# Side-chain changes in a nanobody against a DUF600 family protein

The target was a DUF600 family protein from Paracoccaceae.

Target sequence: MSEMADLIGAIVGNHKAFEGPWVTFSLVIGFDKDGDPDNSYGYLYKPDGDFEAITAGLRTVRPAMAAYLRSVYSDGPRPLKMLIQFDRTSGRFNVQFEDKDPKCWAVTPADIYGFIESLRPKFEP

Starting nanobody, numbered sequentially along the chain: QVQLVESGGGLVQAGGSLRLSCAASGFTFSNRHMAWYRQAPGKEREWVAAILAFGGTTKYADSVKGRFTISRDNAKNTVYLQMNSLKPEDTAVYYCYVLMSGHYWGQGTQVTVSA

Predicted starting complex, target first:
Amino acid sequence: MSEMADLIGAIVGNHKAFEGPWVTFSLVIGFDKDGDPDNSYGYLYKPDGDFEAITAGLRTVRPAMAAYLRSVYSDGPRPLKMLIQFDRTSGRFNVQFEDKDPKCWAVTPADIYGFIESLRPKFEP
Amino acid sequence: QVQLVESGGGLVQAGGSLRLSCAASGFTFSNRHMAWYRQAPGKEREWVAAILAFGGTTKYADSVKGRFTISRDNAKNTVYLQMNSLKPEDTAVYYCYVLMSGHYWGQGTQVTVSA
């Protein structure tokens, strides 16, 4: 069983919005100086084009996150931020690490619709 | 069906305070970003403040920073706008707003600030 599968399971199992219809999600997770998740934000995207805001259960994802980072991350003591994207239909995922810029994937409240769409996962069929 | 109902507007002297409320129904309030907009006569509707679902993160237009505070109570499905140090330039109809698959607006509540 892969560390990413465990991490996705922890994310999906922790938020009630995943009990309804959804196709993809994008989740940004920030880390404290000790390498633990300390904030998160993102969206799930529905078949009808709608979305809902989601967050990780930071305590709940912590063991799976630690296992995942131990298996794939080597670019320093910790990432600053991480973007996780998942497509439920295909099982495809994308992970990006940001090590330096705290404004990477920053929420843009003055253009929140543009922000939501900029995070919408785009996987080839 | 989505409903947004504003209240708390009125006439107030410059330097005074008002608190606006917006009661929401017909959607999962805690998972949606909420905002206030305003429209003065002859002007375009302008964004005032937003409060995100993400830990209650707030953002304000420059013209109201330090004077207005947006907040939410997820148990009551209500978003608030506390307006302090009001100026005549704040005179407008204030609208509650939520973005879902479409744009949803309340009917608005009038705020009038006299000199």

All structures and binding effects described here came from computation, not experiment.

## M34->A/F54->Y

M34->A/F54->Y was likely a setback against the starting baseline. In the binder's CDR2, F54 had nestled against target Y41, G42, Y43, A53 and V107, while M34 in CDR1 had no consistent target contact. The variant could not be placed reliably on the target. Tyrosine's hydroxyl may have suited that patch poorly, or alanine may have weakened the support under CDR1; this design could not separate the two.

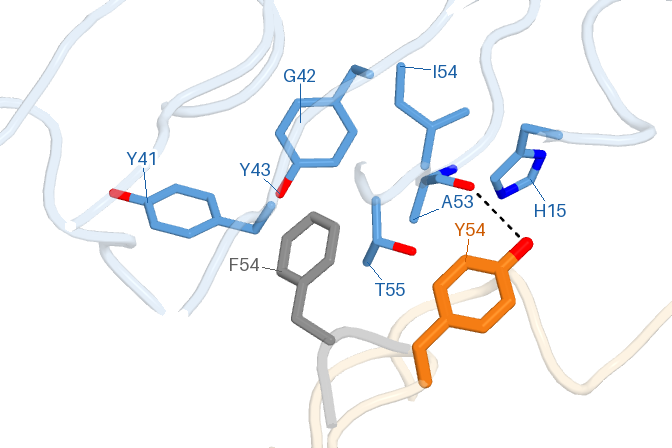
Binder F54->Y, with the old side chain gray, the new one orange, and target residues including Y41, G42 and Y43 blue. These views use one predicted model apiece and draw its polar contacts as dashes; the description keeps to bonds found in a majority of the models.

## F54->L

The predicted affinity of the F54->L variant came out far behind the baseline. No dependable binding geometry replaced the contacts of binder F54. Leucine is hydrophobic but smaller and branched, so the patch around target Y41, G42 and Y43 probably needed a broad, flat ring.

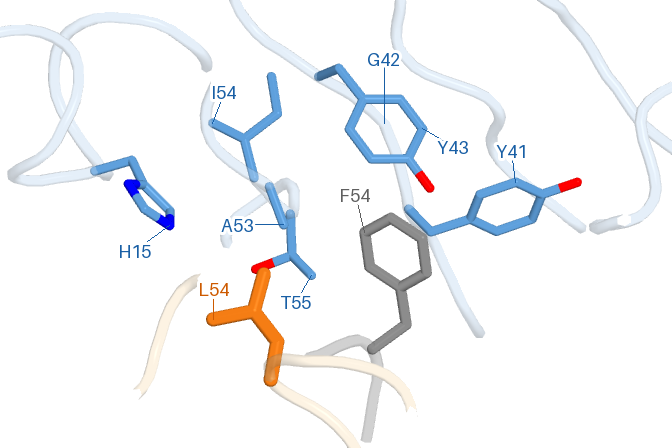
Binder F54->L beside target Y41, G42, Y43 and A53.

## R32->W

The CDR1 change R32->W in the binder was predicted to weaken binding greatly. Arginine had formed a salt bridge with target D50 and a hydrogen bond to the backbone of target F51, despite the like charge of target K46 nearby. The variant's placement was uncertain, plausibly because a rigid, neutral indole could not reproduce those polar links.

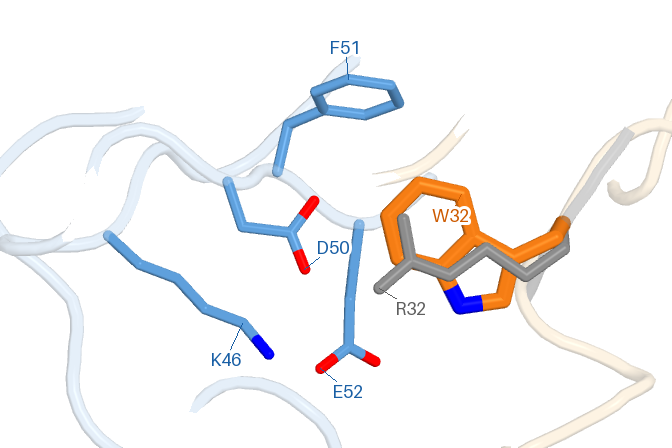
Binder R32->W overlaid on the baseline pose, near target K46, D50 and F51.

## L52->Q

L52->Q was expected to make the complex much weaker. Binder L52, in CDR2, had rested against target V107, and the glutamine variant had no convincing fit. A polar amide is costly to bury without a hydrogen-bond partner, which a valine side chain cannot supply, and this may explain the loss.

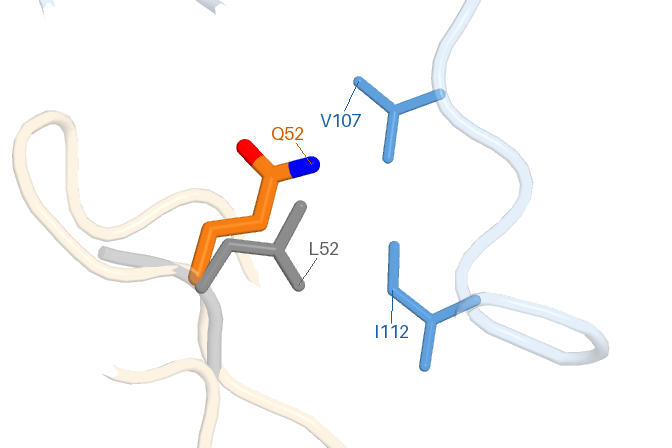
Binder L52->Q overlaid on the baseline pose, with target V107 and I112.

## L99->N/M100->A

L99->N/M100->A was likely a major setback. In the binder's CDR3, L99 had lain against target F51, I112 and Y113, whereas M100 only grazed target D50 and F51. The new contacts could not be established. Putting a short, polar asparagine against hydrophobic residues seemed the likelier cause, although neither change was tested alone.

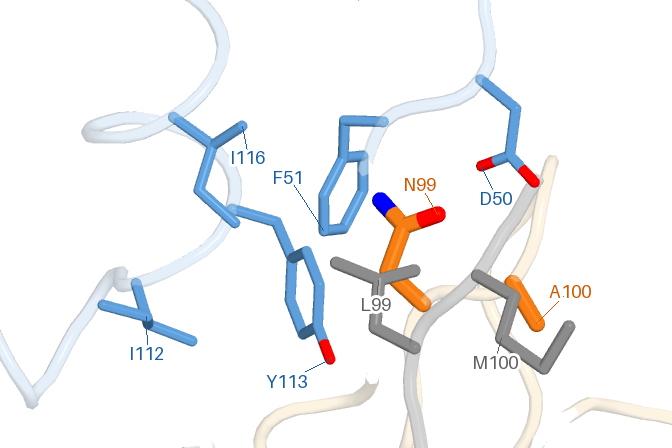
Binder L99->N/M100->A among target D50, F51, I112 and Y113.

## R32->I

Set against the baseline, the computed affinity of the R32->I variant fell far behind. Isoleucine had neither the charge to pair with target D50 nor a side-chain donor for the target F51 backbone, and no reliable complex emerged. As with tryptophan, hydrophobic surface appeared a poor substitute for arginine's polar tip.

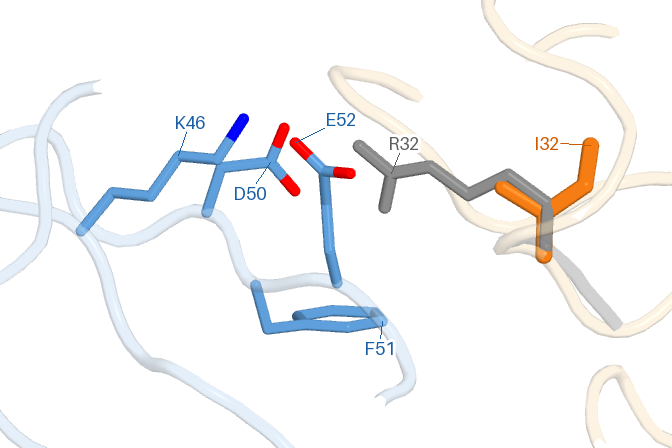
Binder R32->I superimposed on the baseline pose, beside target D50, F51 and E52.

## F54->I/S101->D

The CDR2 and CDR3 changes F54->I/S101->D sharply weakened modelled binding. Binder S101 had touched target D50 and made a backbone hydrogen bond with it; how the variant sat was unclear. Aspartate may have repelled that acidic neighbor, while isoleucine removed the ring facing target Y41 and Y43. Either or both could have been responsible.

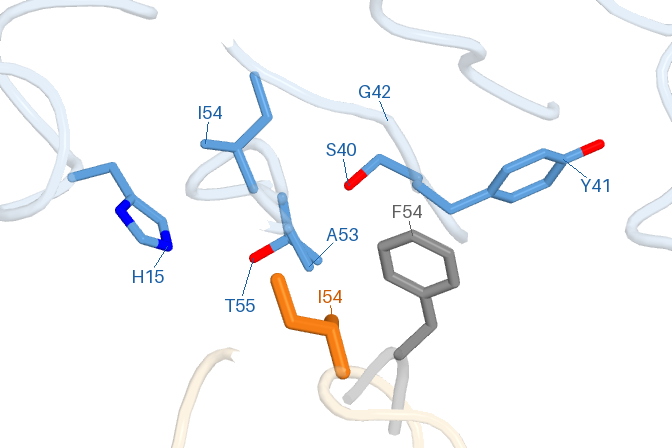
Binder F54->I overlaid on the baseline pose, near target Y41, G42 and A53.

## L99->E/S101->H

L99->E/S101->H was expected to weaken the complex severely. The variant gave no trustworthy arrangement to inspect. Glutamate brought a charge to the binder position that had met target F51, I112 and Y113, and histidine added bulk beside target D50. Both were plausible penalties, but their shares remained unknown.

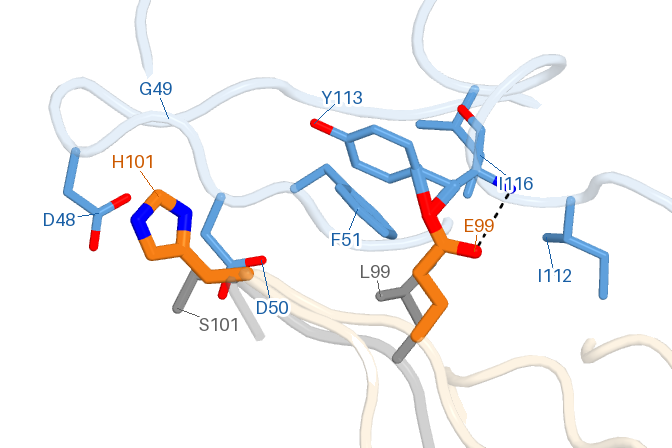
Binder L99->E/S101->H with target D50, F51, I112 and Y113.

## R32->H

R32->H was likely a setback, though a smaller one than tryptophan or isoleucine at this binder position. Histidine is shorter than arginine and mostly neutral, so it probably could not keep the salt bridge to target D50. With the variant's placement unresolved, contacts could not explain the milder loss.

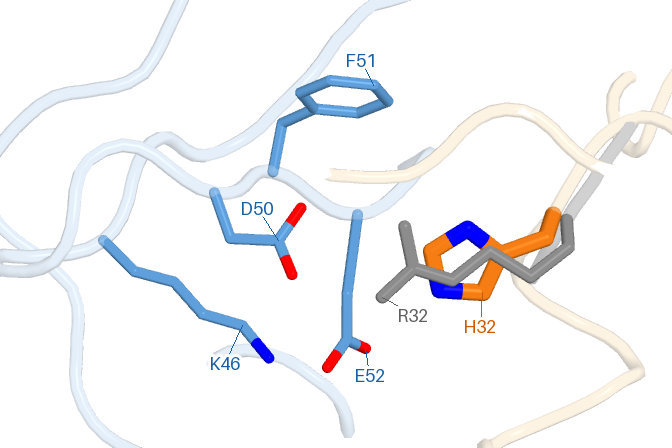
Binder R32->H next to target K46, D50, F51 and E52.

## A50->V

The predicted affinity of the A50->V variant came out ahead of the baseline. Alanine at this binder CDR2 position had scarcely reached target P109, whereas valine packed against it. The extra methyl groups probably filled a small gap beside the nonpolar proline ring. Elsewhere, binder N31 gained packing against target E52. A50->V was carried forward into the new baseline.

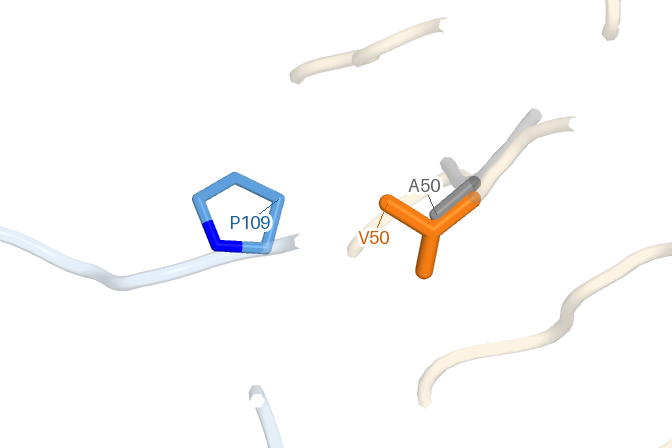
Binder A50->V beside target P109.

## L99->Y/M100->G

The CDR3 changes L99->Y/M100->G in the binder were predicted to strengthen binding. In the baseline, binder L99 had contacted target F51 and Y113; tyrosine instead lay against target I112 and Y113. Binder M100 had only brushed the target, but glycine made a backbone hydrogen bond to target Y113. That same tyrosine also gained a hydrogen bond with binder Y97 and packing from binder H103.

Glycine's flexibility and the new aromatic ring may together have let the loop settle around target Y113, though neither could be credited alone. Both changes joined A50->V in the baseline.

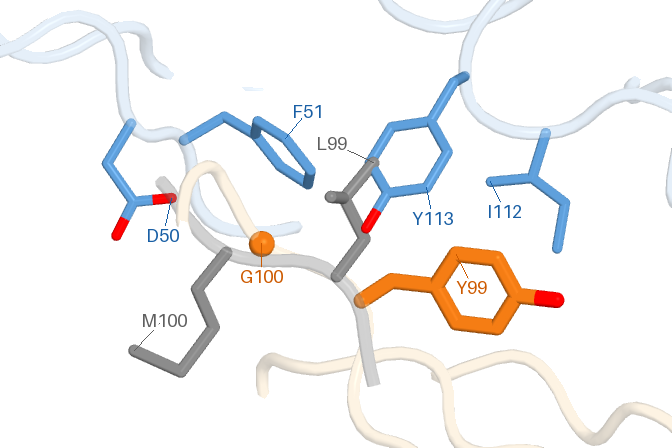
Binder L99->Y/M100->G near target D50, F51, I112 and Y113.

## A53->P/Y97->N

A53->P/Y97->N was likely a large step backward. Binder Y97 had both packed against and hydrogen-bonded to target Y113, while binder A53, in CDR2, made only glancing contact with target A53. No reliable fit was found for the variant. Asparagine may have been too short to replace tyrosine, and proline may have distorted the loop carrying binder F54.

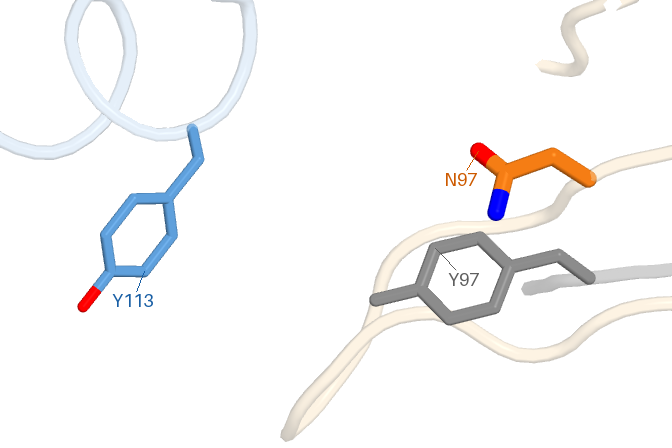
Binder Y97->N beside target Y113.

## R32->D/F54->L

The modelled affinity of the R32->D/F54->L variant trailed the baseline by a wide margin. Its binding geometry was undetermined. F54->L had already been damaging alone, and aspartate probably added to the problem by putting a negative charge where binder R32 had paired with target D50.

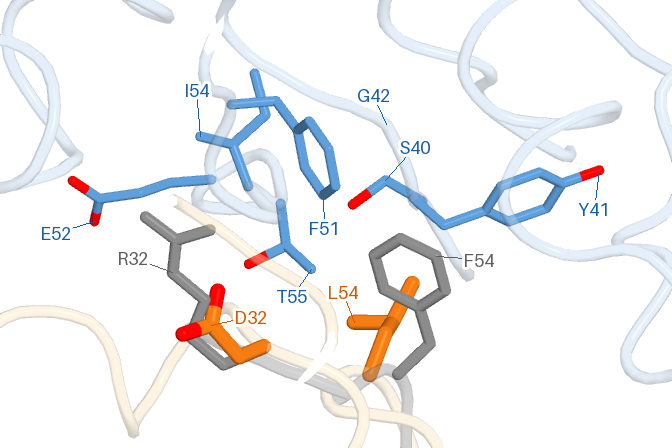
Binder R32->D/F54->L overlaid on the baseline pose, with target Y41, G42, F51 and E52.

## R32->N/Y99->M

R32->N/Y99->M was expected to leave the complex far weaker. The variant could not be positioned with confidence. Asparagine was polar but lacked arginine's reach and charge toward target D50, while methionine gave up the ring against target I112 and Y113. Either loss might have contributed.

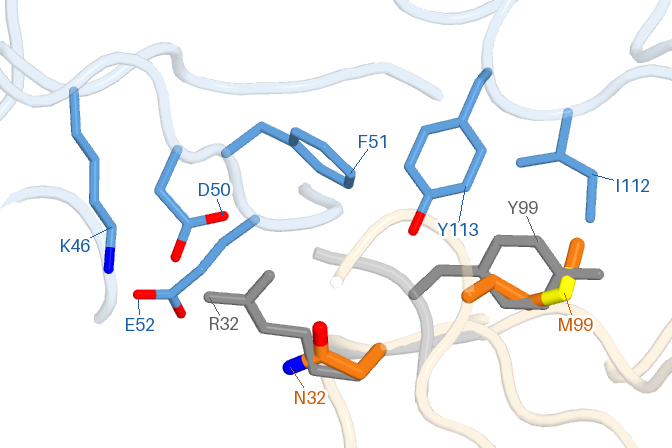
Binder R32->N/Y99->M superimposed on the baseline pose, near target D50, F51, I112 and Y113.

## Y99->K

The CDR3 change Y99->K in the binder weakened predicted binding. Lysine still leaned on target Y113 but no longer on target I112. Binder Y97 and G100 also lost their hydrogen bonds to target Y113, and binder H103 lost its packing there. A new contact between binder L52 and target P109 did not compensate. The ring of binder Y99 therefore seemed to help hold its neighbors in place.

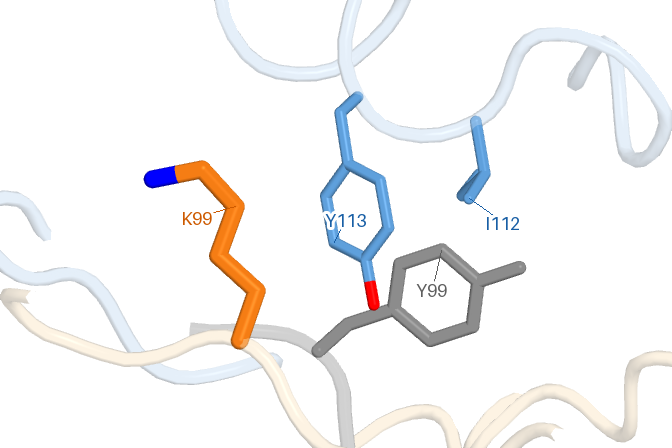
Binder Y99->K with target I112 and Y113.

## G100->P

G100->P was expected to destabilize the complex greatly. Binder G100 had made a backbone hydrogen bond to target Y113, and the proline variant had no well-defined placement. Proline lacks an amide hydrogen and restricts backbone angles, so it may have prevented the loop shape that glycine allowed.

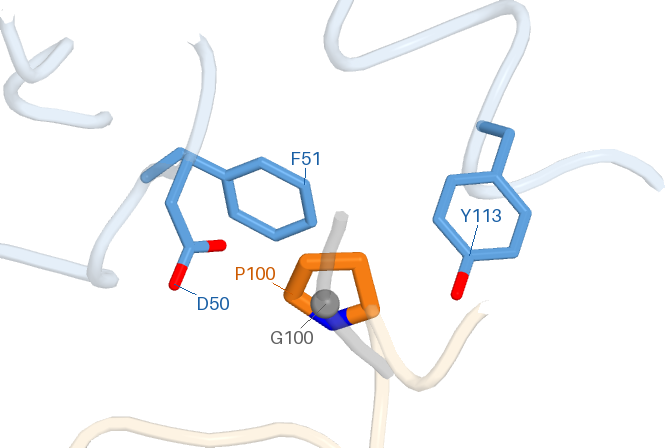
Binder G100->P overlaid on the baseline pose, beside target D50, F51 and Y113.

## The final design: A50->V/L99->Y/M100->G

The best design carried A50->V/L99->Y/M100->G and was predicted to bind far better than the starting nanobody. Confidence in its modelled interface was moderate.

Final sequence: QVQLVESGGGLVQAGGSLRLSCAASGFTFSNRHMAWYRQAPGKEREWVAVILAFGGTTKYADSVKGRFTISRDNAKNTVYLQMNSLKPEDTAVYYCYVYGSGHYWGQGTQVTVSA

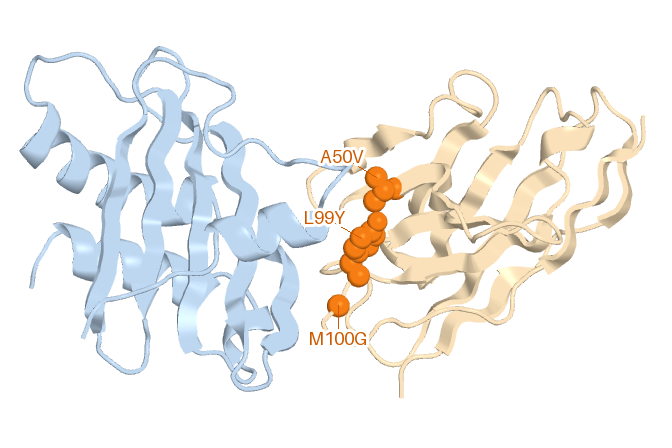
The whole final complex, with the target pale blue, the binder pale orange and the side chains that differ from the start as orange spheres.

## What this target wanted from a binder

In the binder's CDR1, the predictions favored a long, positive arginine at 32, reaching target D50 and the F51 backbone. Binder N31 and H33, never varied, added hydrogen bonds, the former to target E52 and A53 and the latter to target Y43.

In CDR2, they favored nonpolar side chains: phenylalanine at 54 against target Y41, G42 and Y43, leucine at 52 against target V107 and I112, and valine at 50. That valine packed against target P109 when introduced, although this was not among the final model's main contacts.

In CDR3, they favored a loop gathered around target Y113, with binder tyrosines at 97 and 99, glycine at 100 and histidine at 103, plus a small, neutral serine at 101 beside target D50.

The predictions argued against replacing binder R32, trading the ring at 54 for a branched side chain, or placing glutamine at 52, lysine at 99 or proline at 100. Asparagine at 97 or 99 and acidic residues at 99 or 101 also looked worth avoiding, though that evidence came only from paired changes.